Engineer: The target is a DUF4440 domain-containing protein from Siphonobacter: MQVIEEILQHEERLRLAMIQSNVEMLDALVSDDVIVTDPAGYLLTKADDLAAHQSGQLRIESITPQEVKIKVLLETAIVFALMKLKVWVAEVAIEGLFRYTRVWHYSENRWQIVAAHISQAEEN

The starting design is a 64-residue minibinder: MEFESQKEEFKRLLIRFIQSSSASDDYKRLGRLLLFMATAAKDEEALEKLVEKFKELLEEARRQ

This is the structural model for those sequences.
């Protein structure tokens, strides 16, 4: 299987796990050492991401990919994805466009996310 | 007040709350999630709901 096809399969597993708040799958897909830059510029840990799902503070209703580009560099795959999200926090729902840069790294016979950057994208 | 000005004012309040050393990690995480939501909000109704939930969060955080 080509690396790009493997990464697309992992991206789909991640998408479903986020929608389902499947903490076990998220734990498997995300490196313990992950660093995520959120839209406000904060650096988040794996524990931060998992806790948002475990606590119920975050519910992602839908993630609809709009654009996906993948660069493969040796044991690293970098995903540039434009995603339309519908998200619930504190009983309020918001829809928005977000640009994700996600870094997948292959080691120990598996791909895991080691870094991500999330920014808001403008409509039109 | 214009919607975008109200949104930016609310975001500043959220950033100040998140930076507070007295808030627990759970409350700071919820604050960051509210900031994410406020950034994406497109109308006053959504923004007002987020502001109301933040006021509730502040009262709960003071009791901690």
């Amino acid at each position: 299987m080509q690396v790009i096809e493997e990464i697309l399969q992992h991206e789909e597993r991640l998408r479903l796990a986020m929608i389902q708040s499947n903490v076990e799958m998220l734990d498997a897909l995300v490196s313990d050492d992950v660093i995520v830059t959120d839209p406000a510029g904060y650096l988040l840990t794996k524990a931060d991401d998992l806790a948002a799902h475990q606590s119920g503070q975050l519910r992602i209703e839908s993630i609809t990919p709009q654009e996906v580009k993948i660069k493969v560099l040796l044991e690293t795959a970098i995903v540039f994805a434009l995603m339309k999200l519908k998200v619930w926090v504190a009983e309020v729902a918001i829809e928005g466009l977000f640009r994700y840069t996600r870094v997948w790294h292959y080691s120990e016979n598996r791909w895991q996310i080691v870094a991500a950057h999330i920014s808001q994208a403008e409509e039109n | 007040m214009e919607f975008e000005s109200q949104k930016e004012e609310f975001k500043r309040l959220l950033i100040r709350f998140i930076q507070s050393s007295s808030a627990s990690d759970d409350y700071k995480r919820l604050g960051r999630l509210l900031l994410f939501m406020a950034t994406a909000a497109k109308d006053e109704e959504a923004l007002e709901k987020l502001v109301e939930k933040f006021k509730e969060l502040l009262e709960e955080a003071r009791r901690q």

Where do they meet?

Analyst: Every structure and binding effect here is a model's prediction, with no assay behind it. The binder's second helix lies across the site. Its Arg29 and Arg32 reach target Gln57 and Asp48 respectively, while its Leu33, Leu35, Phe36 and Met37 cover a mostly nonpolar surface that includes target Pro39, Tyr42, Leu58, Val89, Ile94 and Phe98. The first helix rests Ile18 on target Tyr42, and the third meets target Ala90, Glu91 and Val92.

Engineer: What happens with binder Leu30 to Tyr and Leu33 to Ala?

Analyst: That candidate falls far behind the start in the prediction. Leu30 only grazes target Gln57 and Val89, but Leu33 sits against both and against target Leu58. Afterward, the binder cannot be placed reliably. Alanine may leave a hollow, or tyrosine may crowd its neighbours.

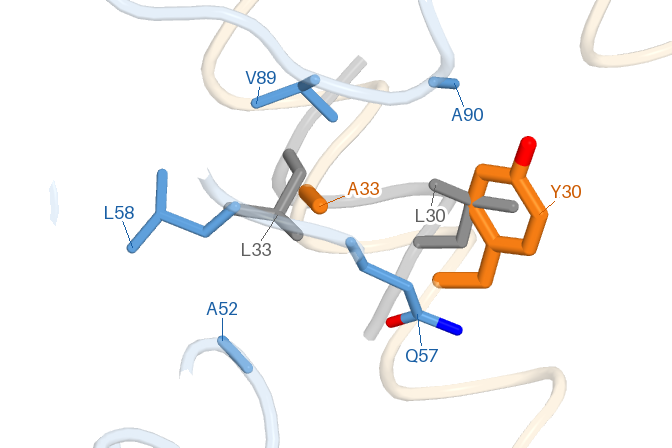
Leu33 to Ala and Leu30 to Tyr near target Gln57, Leu58 and Val89, with old side chains gray, new ones orange and target residues blue. The close-ups each come from a single predicted structure, whose polar contacts are dashed; the text follows the consensus of the predictions, so the two can differ.

Engineer: And Arg29 to Gln with Phe36 to Leu?

Analyst: The pair is expected to hurt badly. Arg29 lies along target Ala51 and Ala52 and hydrogen-bonds to Gln57, whereas glutamine hardly reaches that patch. Leucine keeps the phenylalanine's contact with target Pro39 but loses Val87 and Phe98. Both replacements may simply be too short.

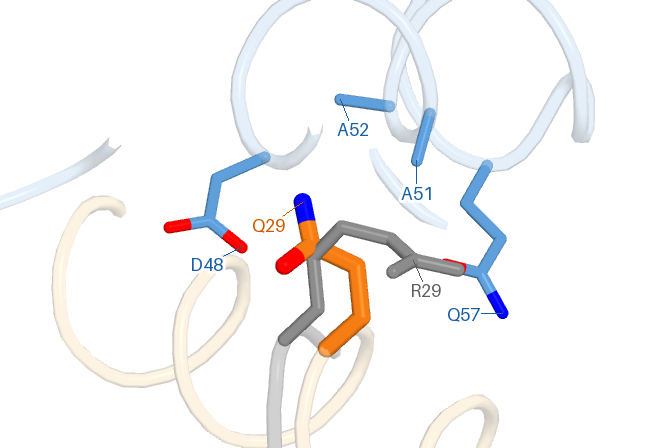
Arg29 to Gln beside target Asp48, Ala51, Ala52 and Gln57.

Engineer: What about Gln19 to Phe in the first helix and Lys42 to His in the binder's loop?

Analyst: This underperforms the start in silico. Position 19 gains a contact with target Tyr42, but binder Ile18 loses its own, suggesting competition for the ring. Histidine exchanges a salt bridge with target Glu123 for a hydrogen bond to the backbone of target Glu95.

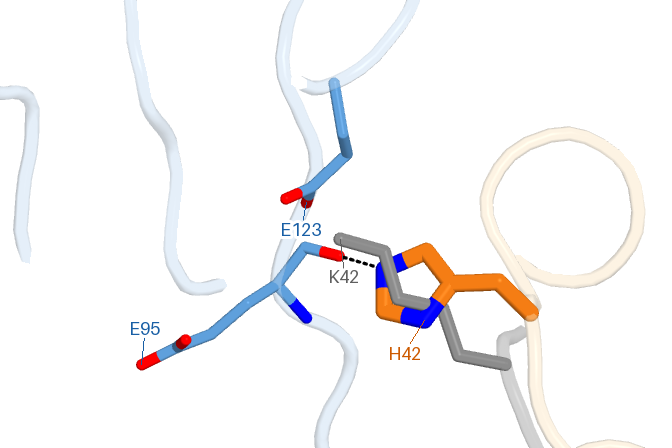
Lys42 to His with target Glu95 and Glu123.

Engineer: How does Arg32 to Phe fare alongside Glu45 to Asp?

Analyst: It is predicted to bind more weakly. Phenylalanine keeps target Tyr42 and adds Leu44, but cannot form arginine's salt bridge with target Asp48, a plausible cost. Binder Ile15 also takes over from Ile18 on that tyrosine. Position 45, in the third helix, has no lasting contact either way.

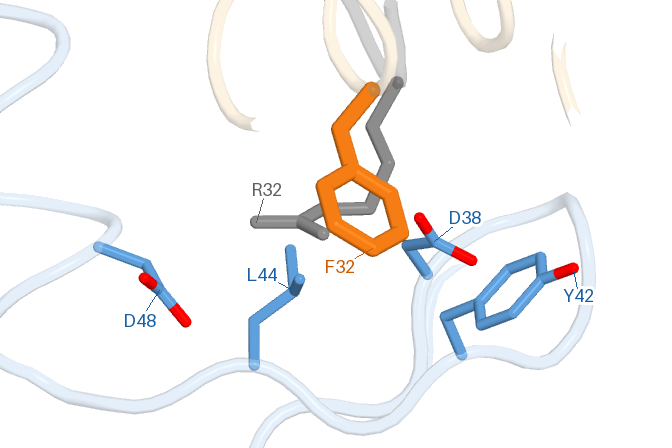
Arg32 to Phe near target Tyr42, Leu44 and Asp48.

Engineer: Suppose the third helix takes Ala46 to Lys and Lys49 to Gln.

Analyst: That comes out ahead in the prediction and becomes the best design so far, so both replacements carry forward. Alanine only brushes target Val92 and Ile94, while the longer lysine lies against Ile94 and hydrogen-bonds to the backbone of target Ala93. Gln49 preserves the contact with Val92. The added reach may explain the gain, though neither replacement appears alone.

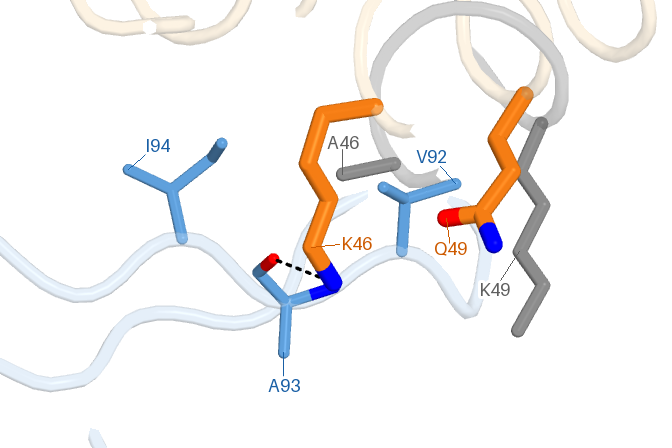
Ala46 to Lys and Lys49 to Gln beside target Val92, Ala93 and Ile94.

Engineer: From there, what do Lys42 to Asp and Leu50 to Ala do?

Analyst: They are predicted to be very damaging, leaving no dependable bound arrangement. Lys42 now only skims target Gln120 and Glu122, while Leu50, in the third helix, covers target Val92. Aspartate could be repelled by this acidic stretch of the target, and alanine removes most of a nonpolar side chain.

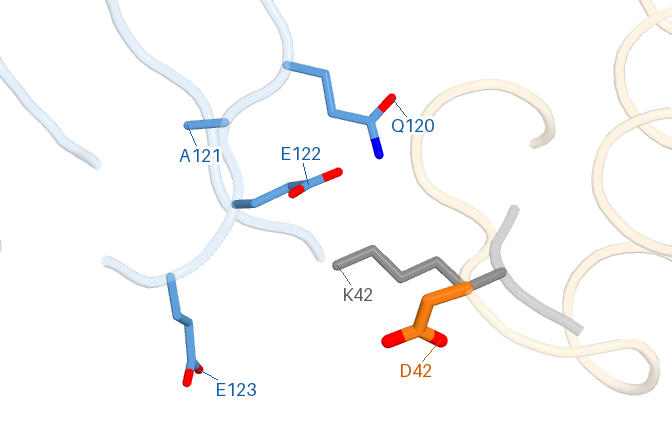
Lys42 to Asp near target Gln120, Glu122 and Glu123.

Engineer: And Arg29 to Ala with Ala40 to Gly, both in the binder's second helix?

Analyst: The candidate heavily underperforms the best design so far in silico, and its placement is uncertain. Alanine cannot supply arginine's hydrogen bond to target Gln57. Glycine removes the methyl group resting on target Phe98 and may also loosen the helix.

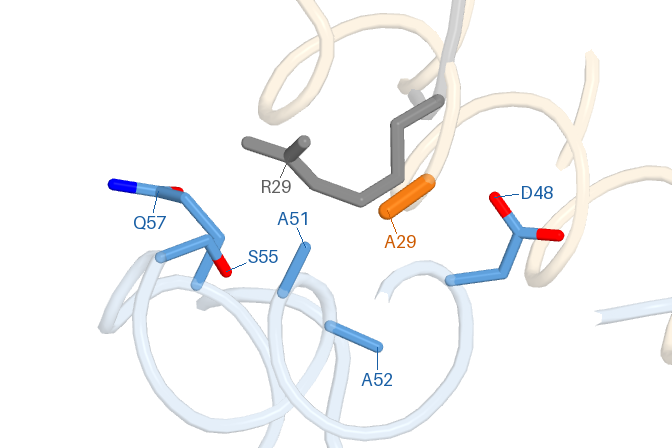
Arg29 to Ala facing target Ala51, Ala52 and Gln57.

Engineer: What of Met37 to Ile and Leu50 to Phe?

Analyst: Much weaker binding is predicted, with no convincing complex. Flexible Met37 fits among target Val89, Val92, Ala93 and Ile94, and Leu50 shares Val92. Both replacements remain nonpolar, so shape is the likelier problem: isoleucine branches near the backbone, and phenylalanine brings a rigid ring.

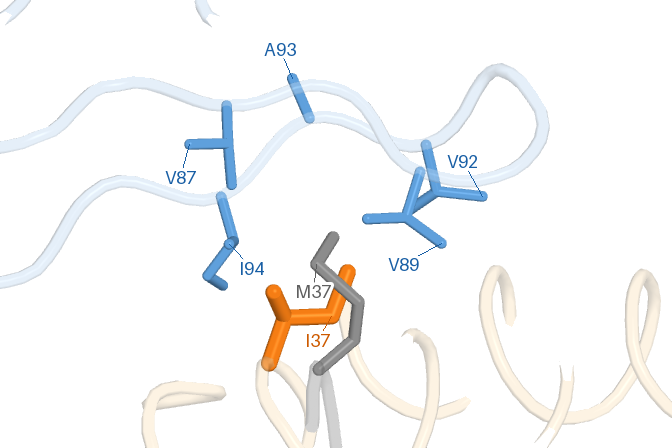
Met37 to Ile among target Val89, Val92, Ala93 and Ile94.

Engineer: How about Arg32 to Met with Leu50 to Ala?

Analyst: This lands far behind in the prediction, without a settled position on the target. Methionine might still cover target Tyr42, but it has no charge to pair with Asp48. Alanine probably withdraws from target Val92. Either loss could be responsible.

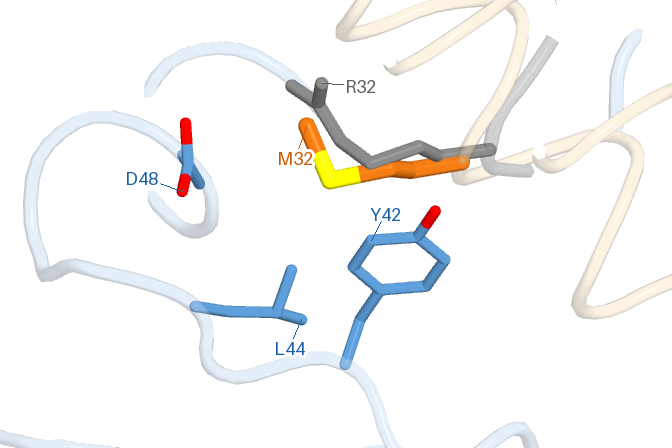
Arg32 to Met beside target Tyr42, Leu44 and Asp48.

Engineer: What follows from Ile18 to Trp and Arg32 to Lys?

Analyst: They are expected to hurt a great deal. Tryptophan still meets target Tyr42, joined by binder Ile15. Lysine, however, holds neither that ring nor the salt bridge with target Asp48. Positive charge alone seems insufficient, perhaps because arginine's longer, flat-ended side chain can serve both partners.

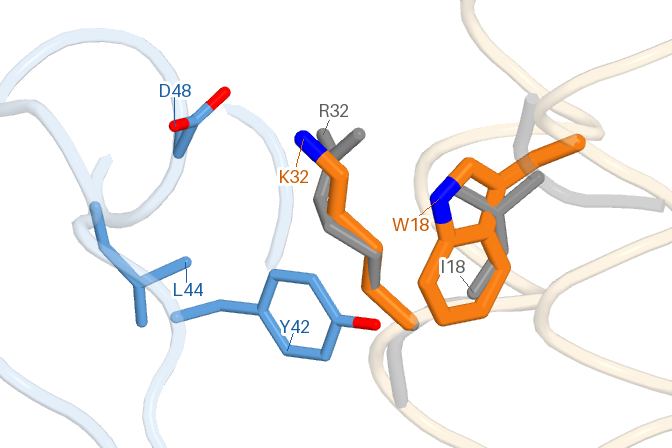
Arg32 to Lys and Ile18 to Trp around target Tyr42, Leu44 and Asp48.

Engineer: And Leu35 to Asn together with Lys42 to Leu?

Analyst: That combination is predicted to be severely damaging, and no trustworthy docking emerges. Leu35 covers target Ala40 and Tyr42, where a polar amide would probably fit poorly. Lys42 has only glancing contacts, but its replacement may contribute too.

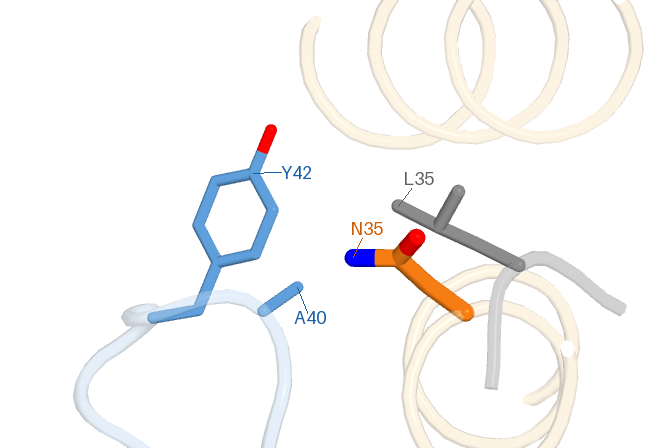
Leu35 to Asn next to target Ala40 and Tyr42.

Engineer: What does Arg29 to Trp with Leu35 to Met give?

Analyst: It underperforms by a wide margin in silico, with no clear binding mode. A bulky indole may be unable to follow arginine along target Ala51 and Ala52 to Gln57. Methionine could also disturb the fit against target Ala40 and Tyr42.

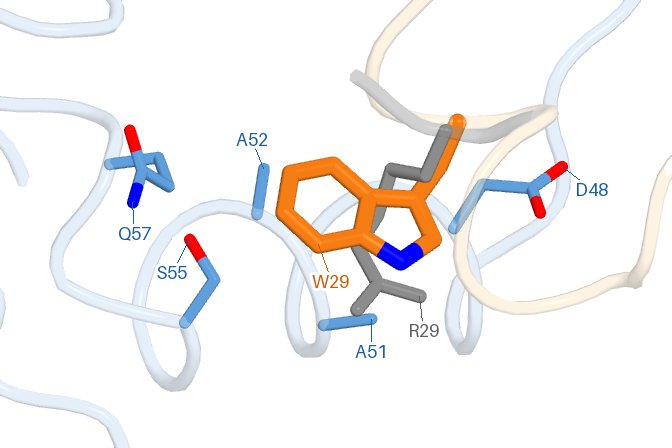
Arg29 to Trp near target Ala51, Ala52 and Gln57.

Engineer: Consider Asp26 to Ser and Thr39 to Ile, in the second helix.

Analyst: This candidate is predicted to bind more tightly and becomes the best design so far. Serine keeps the backbone hydrogen bond to target Gln57 and adds one through its side chain. Isoleucine settles against target Pro39, Ala40 and Gln120, which threonine scarcely reaches, although binder Leu35 loses target Tyr42. The gain could come from the polar bond, the fuller packing or both.

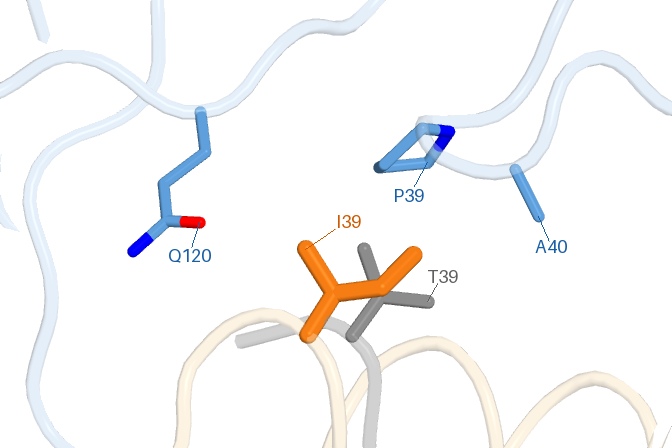
Thr39 to Ile beside target Pro39, Ala40 and Gln120.

Engineer: With those kept, what about binder Ala40 to Tyr and Leu50 to Ile?

Analyst: The prediction puts it far behind. Tyrosine extends beyond target Phe98 to Ile94 and Gln120, but binder Met37 loses target Val87. Ile50 nearly lets go of target Val92, though binder Lys53 picks it up. New contacts apparently do not compensate for a disturbed fit nearby.

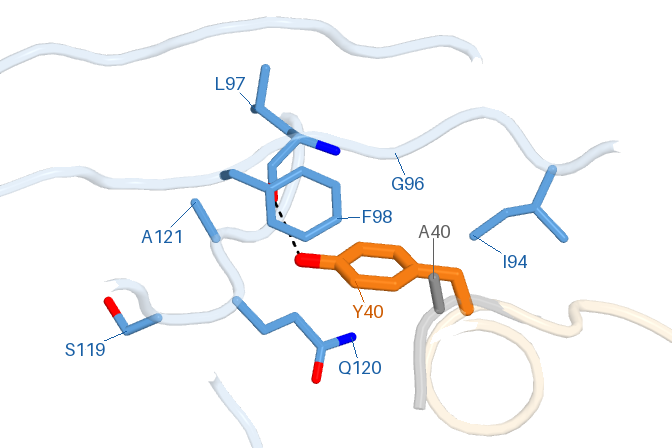
Binder Ala40 to Tyr among target Ile94, Phe98 and Gln120.

Engineer: And Ile15 to Lys with Arg16 to Glu, in the first helix?

Analyst: The pair outperforms the best design so far in silico and is kept. The contacts do not explain why. Position 15 only grazes target Tyr42 before and after, position 16 has no lasting contact, and binder Ala40 loses target Phe98.

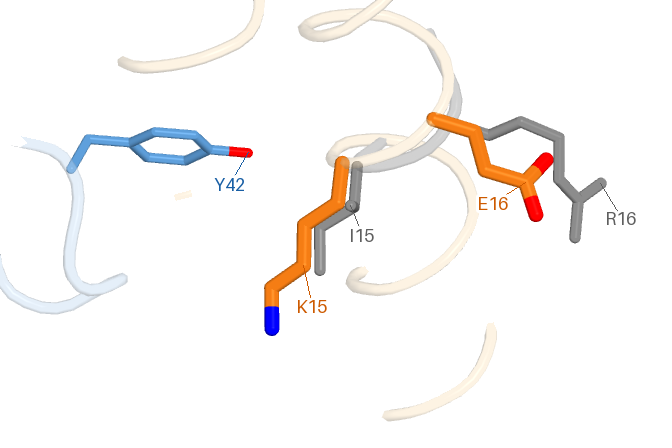
Ile15 to Lys and Arg16 to Glu with target Tyr42.

Engineer: How do Asp25 to Ile and Lys42 to Ser fare?

Analyst: They are expected to hurt considerably. Position 25, in the second helix, holds no target residue either way, and serine loses only a faint touch on target Glu95. Binder Arg29, however, leaves target Ala52 and Gln57 for a salt bridge with Asp48, so the damage may be indirect.

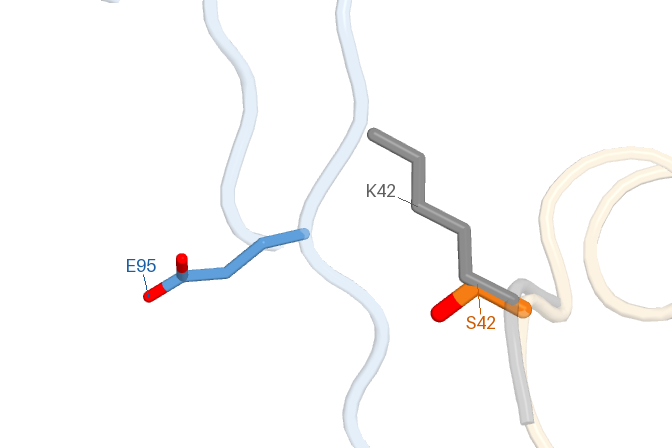
Lys42 to Ser near target Glu95.

Engineer: Which design is best overall?

Analyst: It combines Ile15 to Lys, Arg16 to Glu, Asp26 to Ser, Thr39 to Ile, Ala46 to Lys and Lys49 to Gln. It comes out far ahead of the start in the prediction, with a confidently modelled interface. Its sequence is: MEFESQKEEFKRLLKEFIQSSSASDSYKRLGRLLLFMAIAAKDEEKLEQLVEKFKELLEEARRQ

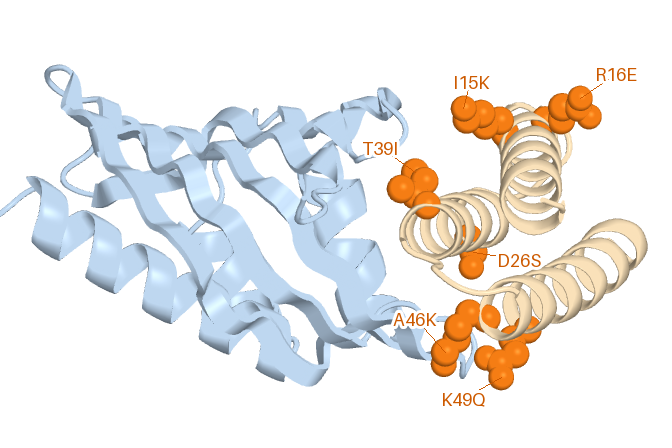
The final complex, with the target pale blue, the binder pale orange and side chains that differ from the start as orange spheres.

Engineer: So what does this target want from a binder?

Analyst: The predictions favor a nonpolar face on the second helix: Leu33 and Met37 around target Val89, Phe36 on target Pro39 and Phe98, and Leu35 and Ile39 by target Ala40. Polar side chains border it, with Ser26 and Arg29 bonding to target Gln57. Arg32 pairs with target Asp48 and shares target Tyr42 with binder Ile18. In the third helix, they favor leucine at 50 against target Val92, a long hydrogen-bond donor at 46 reaching the backbone of target Ala93, and Lys53 opposite target Glu91.

They disfavor replacing either of those arginines, or shrinking or reshaping the side chains at binder positions 33, 35, 36, 37 and 50. Every candidate that changes binder Ala40 or Lys42 also falls behind. Because the replacements all come in pairs, these preferences for individual positions remain inferences.